The target is an anti-sigma factor antagonist from Micromonospora.

Target sequence: MQLPTPGEGSGRVVLAPVGDLDIATVPGLERTLDEALGRVGLLEIVVDLSAVTFLDSTAVAALLRGAAEAVGRGATLRLIDPQPVVSRVLRITAVGRLLGLPDDHGDRPPGVADPAPWRR

Starting antibody Fv, numbered sequentially along each chain: VH: QVQLVQSGAEVKKPGASVKVSCKASGYAFSFYFTHWVRQAPGQGLEWMGYIFPLDGYTSYHQNFKDRVTMTRDTSISTAYMELSRLRSDDTAVYYCARLNFIQGKVYAMDIWGQGTTVTVSS VL: DIVMSQSPSSLSASVGDRVTITCKSSQSIYIENLGKNALAWYQQKPGKSPKLLIYWADKLESGVPDRFSGSGSGTDFTLTISSLQPEDFATYYCQQLKGTYTFGQGTKLEIK

This is the structural model for those sequences.
Amino acid sequence: MQLPTPGEGSGRVVLAPVGDLDIATVPGLERTLDEALGRVGLLEIVVDLSAVTFLDSTAVAALLRGAAEAVGRGATLRLIDPQPVVSRVLRITAVGRLLGLPDDHGDRPPGVADPAPWRR
Amino acid sequence: QVQLVQSGAEVKKPGASVKVSCKASGYAFSFYFTHWVRQAPGQGLEWMGYIFPLDGYTSYHQNFKDRVTMTRDTSISTAYMELSRLRSDDTAVYYCARLNFIQGKVYAMDIWGQGTTVTVSS
Amino acid sequence: DIVMSQSPSSLSASVGDRVTITCKSSQSIYIENLGKNALAWYQQKPGKSPKLLIYWADKLESGVPDRFSGSGSGTDFTLTISSLQPEDFATYYCQQLKGTYTFGQGTKLEIK
Repeated sequence: MQLPTPGEGSGRVVLAPVGDLDIATVPGLERTLDEALGRVGLLEIVVDLSAVTFLDSTAVAALLRGAAEAVGRGATLRLIDPQPVVSRVLRITAVGRLLGLPDDHGDRPPGVADPAPWRR
Repeated sequence: QVQLVQSGAEVKKPGASVKVSCKASGYAFSFYFTHWVRQAPGQGLEWMGYIFPLDGYTSYHQNFKDRVTMTRDTSISTAYMELSRLRSDDTAVYYCARLNFIQGKVYAMDIWGQGTTVTVSS
Repeated sequence: DIVMSQSPSSLSASVGDRVTITCKSSQSIYIENLGKNALAWYQQKPGKSPKLLIYWADKLESGVPDRFSGSGSGTDFTLTISSLQPEDFATYYCQQLKGTYTFGQGTKLEIK
């Protein structure tokens, strides 16, 4: 997994994971998120999904938790450039709504059950 | 109807453990942090920790981290908080609360359980 | 932990009064990239669970009367009730959400 260098002087850190994000690879993503969250002057973590080919529930959980932890550190987390299949997972799981992205139908109550889009 | 319903009152002796349940309904339980907050008689609110039900990740306040365990069962949309090695100063009402987190839009504990009274006395 | 200090600890007031409760954090809870402060206000009546009033320091929760308002930035925050009603006698808590989610010690609002 190739990790980007933090942006100098902007308080922005860009993470660009490659390939599948699943239970086998998410620990690497978690380490890079933790490193970014520890950076002095952090304002934003940008996760560039353009080279990500698959995203499972473990990866979604890490990203959502990372977003909440970023706000707890005075920063935010933003996802960019998902491939179509990953973009669909993000929409179906309501990750876009929780991260404040457009076209997520706002804050209407979700259904009574968890979404079931996960691959097994 | 979005709600959190907690298990009933408990009376325990010092040294025992208590496990409080918190059942969610009306929302996608897995995708919202569930926090635990307690309130001793006549006192303010004390944050204990949270669980993220999707992956079971937990974060505990330092004052509780060696005695508290938070778990969940997503098949029944239920969170649990277990506090061990109870002392008399653990006597309190224990609340679960949903953190509504929509980055840039909402960030607050918007739904609270009714509370579970735990009394620790010899 | 970010310490949240409320003032006053208790307050007596009459129906119709304008009431102001303050909350001060030991460090800034401003989120620069969002332009928002991670602060919430709650109301708690005896024997009941807390009820959300204000989030992001100044945003009114749905169903909360508009006599409630929040203001402030950085470390200094205020909850205002513009015309006190009988149902407003309660304890009020601020909470910071930029860390370990600490609450202020509470402000008890009593009828005079």

Every structure and every effect on binding described here comes from computation, not from experiment.

What happens with the heavy-chain mutations H:A28T/H:Q103L? H:A28 rests on target P110, while H:Q103, in CDR-H3, hydrogen-bonds to the backbone of target L77, L98 and L99. The modelled interface deteriorates, and the start remains the incumbent. No reliable pose emerges. Leucine cannot make glutamine's side-chain hydrogen bonds, which may be the cause, but either mutation could contribute.

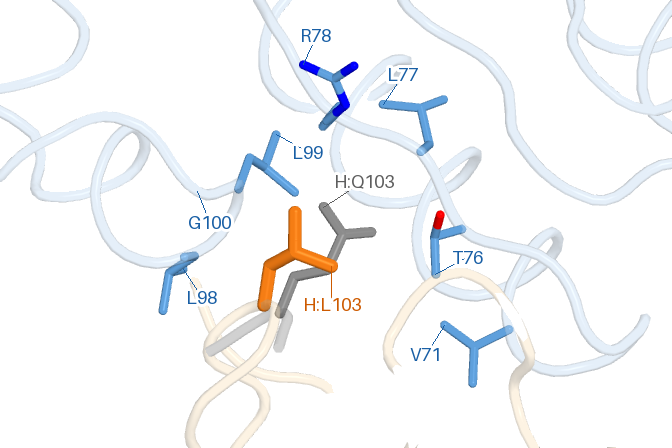
H:Q103L near target L77, L98 and L99, with the old side chain in gray, the new one in orange and target residues in blue. Only one of the repeated predictions is pictured each time, with dashes for its possible hydrogen bonds; some don't hold up in repeat predictions, and the text doesn't count them.

How does H:F31E/L:I31F, which also alters the light chain, fare? H:F31 lies against target T93, P115 and W118, and L:I31 against target V71 and G74. Computed binding goes down sharply, and the mutant cannot be placed with confidence. A charge among largely nonpolar neighbors may be costly, or the larger light-chain residue may not fit.

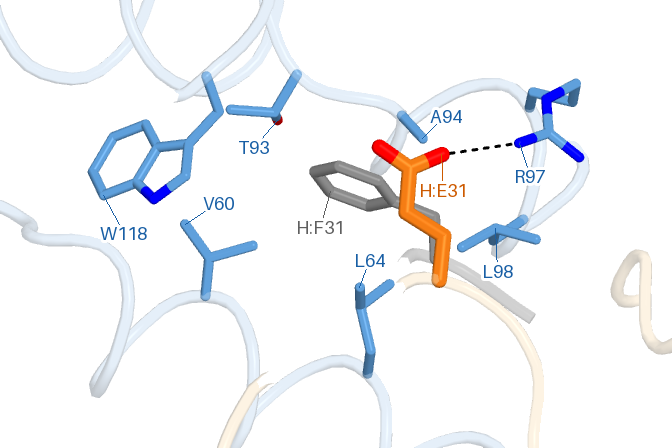
H:F31E with target V60, L64, T93 and W118.

What does L:G99Y do in CDR-L3, where the glycine only grazes target G72? It is predicted to be deleterious. With no dependable model of the new contacts, the reason is a guess: the site may lack room for a ring, or the loop may need glycine's flexibility.

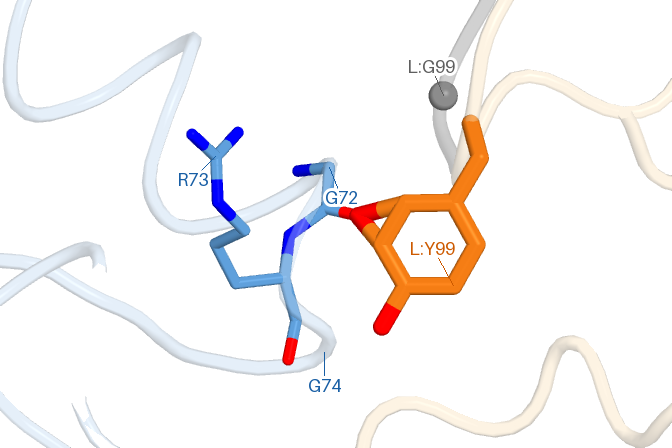
L:G99Y beside target G72, R73 and G74.

What about H:F29W/H:F31P in CDR-H1? The backbone of H:F29 hydrogen-bonds to target D114, and H:F31 meets target T93, P115 and W118. The mutant scores below the incumbent, and its pose is uncertain. Proline could distort the loop, as could the bulkier tryptophan, but their effects cannot be separated.

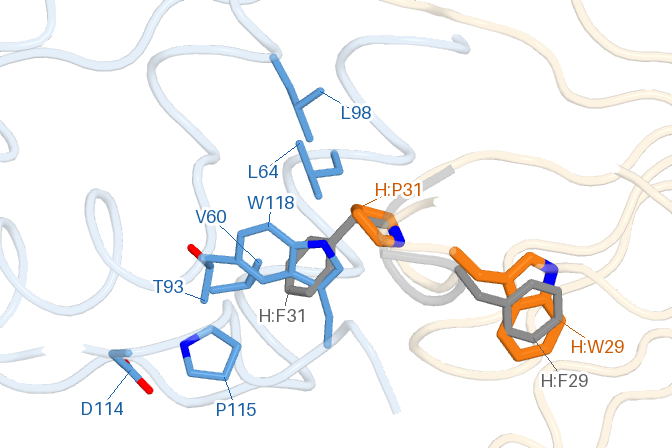
H:F29W/H:F31P with target T93, D114, P115 and W118.

Which way does H:F29K/L:K98Y go? H:F29 makes that backbone bond to target D114, while L:K98 leans on target G72 and G74. The predicted effect is strongly negative, with no trustworthy complex to inspect. Both mutants that replace H:F29 lose ground, so its ring may support the loop, though each carries another mutation that could be responsible.

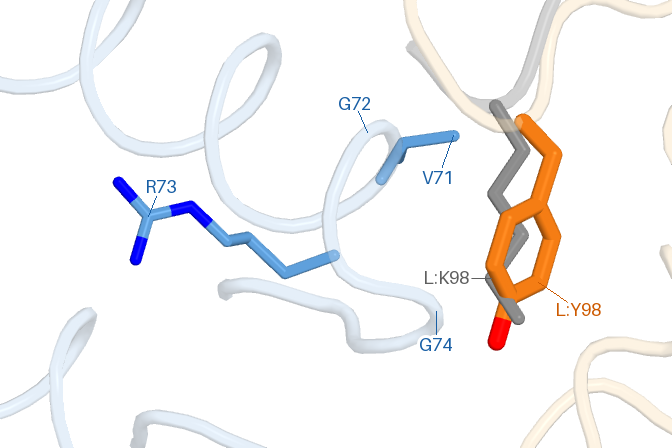
L:K98Y next to target V71, G72, R73 and G74.

What follows from H:Y107L, at a CDR-H3 tyrosine that sits against target V71? The modelled interface improves, and this mutant becomes the incumbent. The leucine hardly reaches V71. Elsewhere, L:K98 gains a backbone-to-backbone hydrogen bond with target G72, and H:F31 loses touch with target W118. The smaller side chain may let the neighboring light-chain loop settle against the target.

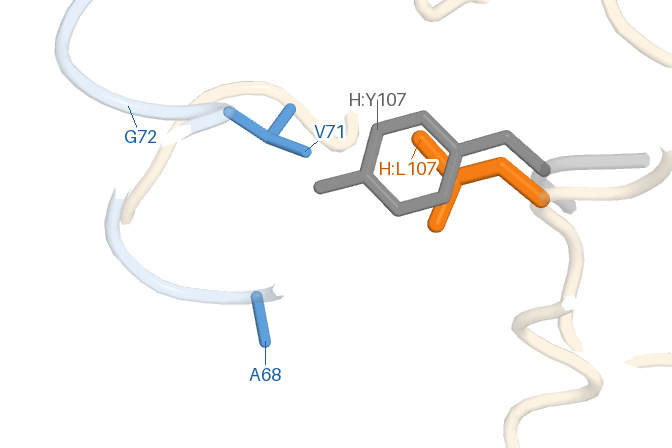
H:Y107L with target A68, V71 and G72.

Does adding H:M109F/L:Y30L matter? H:M109 has no lasting contact with the target, and L:Y30 just brushes target G74. Computed binding goes up, so both mutations are carried forward. Neither new residue adds a contact, while H:F31 loses target P115 and H:Q103 loses its hydrogen bond to target L99. The contacts do not explain the gain; better support for the loops is one possibility.

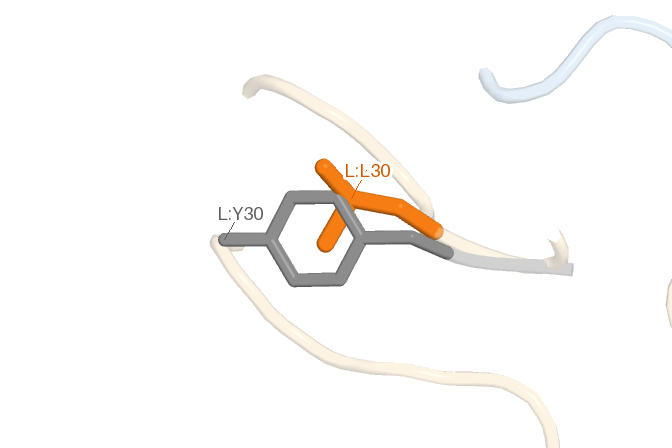
L:Y30L, with no target residue close enough to be drawn.

How does the incumbent respond to H:F52L, at a CDR-H2 ring that covers target A61, L64 and R65? The predicted effect is large and positive, and the mutation is kept. Leucine retains A61 and L64 but not R65. H:F31 and H:F33 both gain contact with target L64, and H:F33 leaves R65. A compact hydrophobic side chain probably suits this helix by making room for the nearby rings.

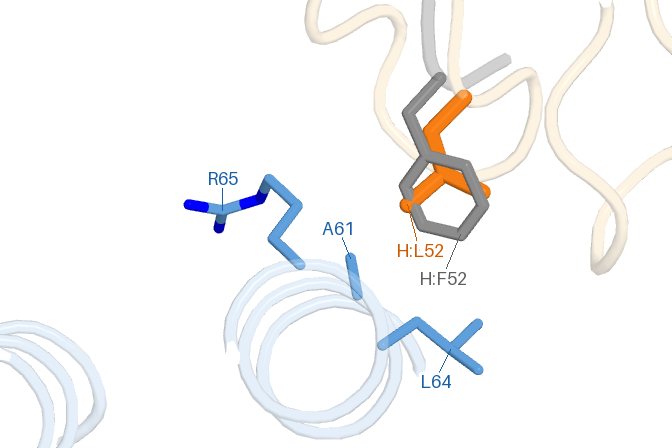
H:F52L against target A61, L64 and R65.

What would you expect of H:Y57E/L:N33Q? H:Y57 lies along target R65, while L:N33 touches target L43 and hydrogen-bonds to target T76. The mutant scores far below the incumbent. The glutamate still touches R65 but forms no salt bridge, and the glutamine switches its hydrogen bond to target E44. H:F31 also loses target V60 and L64, and H:Q103 loses target L99. Either mutation may shift the binder enough to loosen this hydrophobic packing.

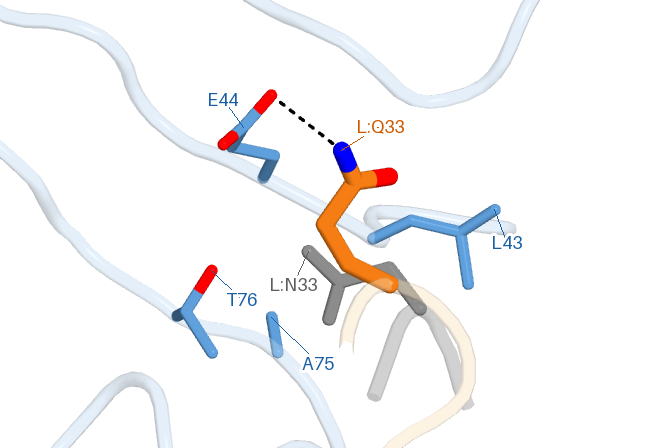
L:N33Q among target L43, E44, A75 and T76.

What does a hydroxyl do in H:F31Y? In the incumbent, H:F31 nestles among target V60, L64, T93, V95 and W118. The mutation is predicted to be neutral and is not kept. Tyrosine adds a hydrogen bond to the backbone of target P115 but loses L64, and L:I31 loses target V71. The gain and the losses plausibly cancel.

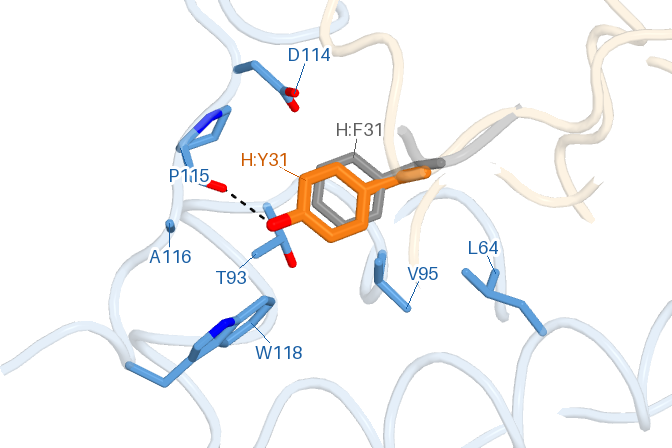
H:F31Y with target L64, T93, V95, P115 and W118.

And H:D55S, at an aspartate that touches target A61 and forms a salt bridge with target R65? Computed binding stays about level, and the incumbent stands. Serine gives up the bridge and scarcely meets A61. H:Y57 gains a hydrogen bond to target E69, while H:Q103 loses its packing against target L77. The new bond may compensate, or the bridge may be worth little in competition with water.

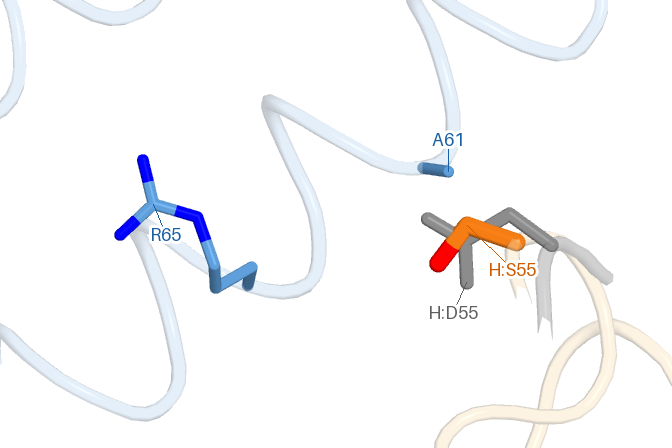
H:D55S beside target A61 and R65.

How does the pair H:F31Y/L:N33A compare? H:F31 occupies its largely hydrophobic patch, and L:N33 contacts target L43 and bonds to target T76. The mutant scores about even with the incumbent, which stays. Tyrosine keeps the patch and bonds to the backbone of target P115. Alanine loses T76 but touches target L43 and A75, with a backbone hydrogen bond to target G74. Some packing by H:Q103, L:I31 and L:E32 disappears. The T76 bond appears replaceable, at least in this combination.

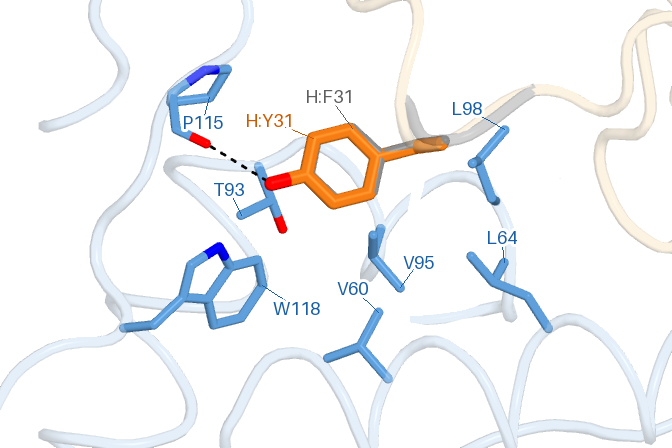
H:F31Y amid target V60, L64, T93, V95, P115 and W118.

What comes of L:L34D, at a CDR-L1 leucine resting on target T76? The modelled interface deteriorates. Aspartate makes only glancing contact with T76, and CDR-H3 rearranges: it gains backbone bonds to target R97 and L98 and a contact with target V71, but H:I102 loses R97 and L98, and H:F101 loses target A68. The new bonds apparently do not repay the lost nonpolar packing.

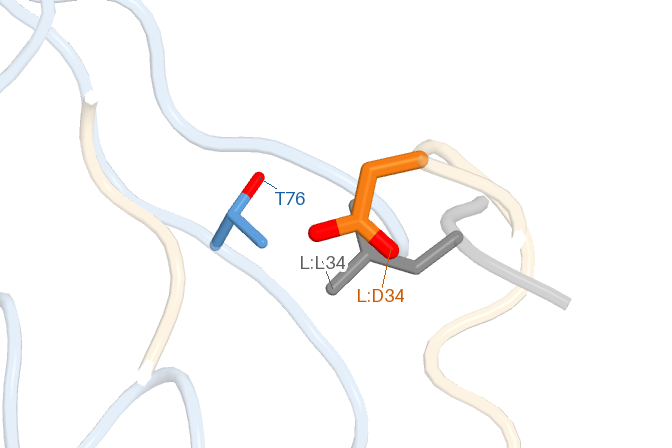
L:L34D next to target T76.

Where does H:F31N/L:L30F land? H:F31 contacts target V60, L64, T93, V95 and W118, whereas L:L30 only skims target G74. Computed binding is essentially unchanged, and neither mutation is adopted. Asparagine keeps V95 and hydrogen-bonds to the backbone of T93, L:F30 stays at the margin, and H:Q103 loses its packing against target L77. The new bond may offset the missing ring, although the light-chain mutation could also play a part.

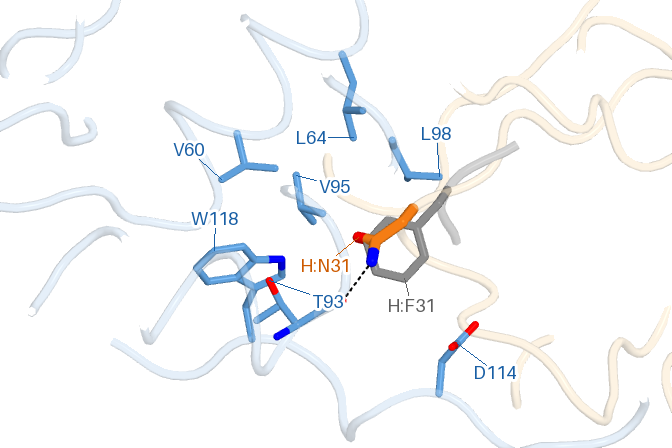
H:F31N with target V60, L64, T93, V95 and W118.

The best design overall carries H:F52L/H:Y107L/H:M109F/L:Y30L. Its interface is confidently modelled, and its predicted binding is far above that of the start.

Final sequence: VH: QVQLVQSGAEVKKPGASVKVSCKASGYAFSFYFTHWVRQAPGQGLEWMGYILPLDGYTSYHQNFKDRVTMTRDTSISTAYMELSRLRSDDTAVYYCARLNFIQGKVLAFDIWGQGTTVTVSS VL: DIVMSQSPSSLSASVGDRVTITCKSSQSILIENLGKNALAWYQQKPGKSPKLLIYWADKLESGVPDRFSGSGSGTDFTLTISSLQPEDFATYYCQQLKGTYTFGQGTKLEIK

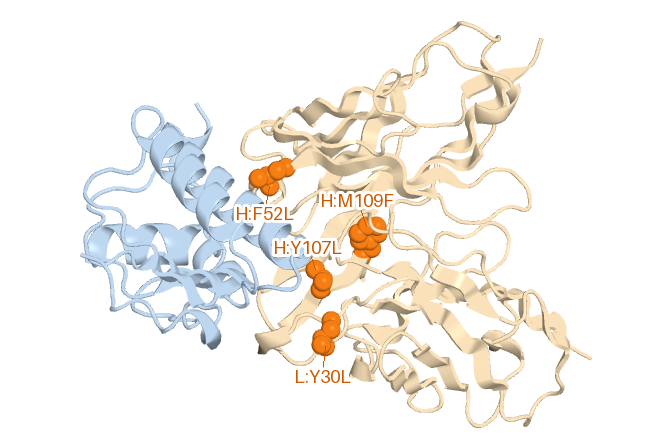
The whole final complex, with the target in pale blue, the binder in pale orange and side chains that differ from the start as orange spheres.

The predictions favor a mostly hydrophobic surface over the target's helical residues from V60 to V71, supplied by H:F31, H:F33, H:L52, H:L54 and H:F101. Alongside it, H:Y32 and H:I102 cover target L98, H:Y57 lies on target R65, and H:Q103 hydrogen-bonds to target backbone. The light chain holds the stretch from target G72 to T76 through nonpolar L:I31 and L:L34 and backbone bonds from L:E32 and L:K98.

Leucine is favored over the original aromatic residue at H:107 and especially at H:52, while H:F109 and L:L30 are supported only as a pair. H:31 accepts phenylalanine, tyrosine or, in the combination tried, asparagine, and H:55 does not need its charge.

The predictions argue against tyrosine at L:99 and aspartate at L:34. More tentatively, since these come from paired mutations, they discourage glutamate or proline at H:31, glutamate at H:57, glutamine at L:33, aromatic rings at L:31 or L:98, and replacing H:F29 or H:Q103.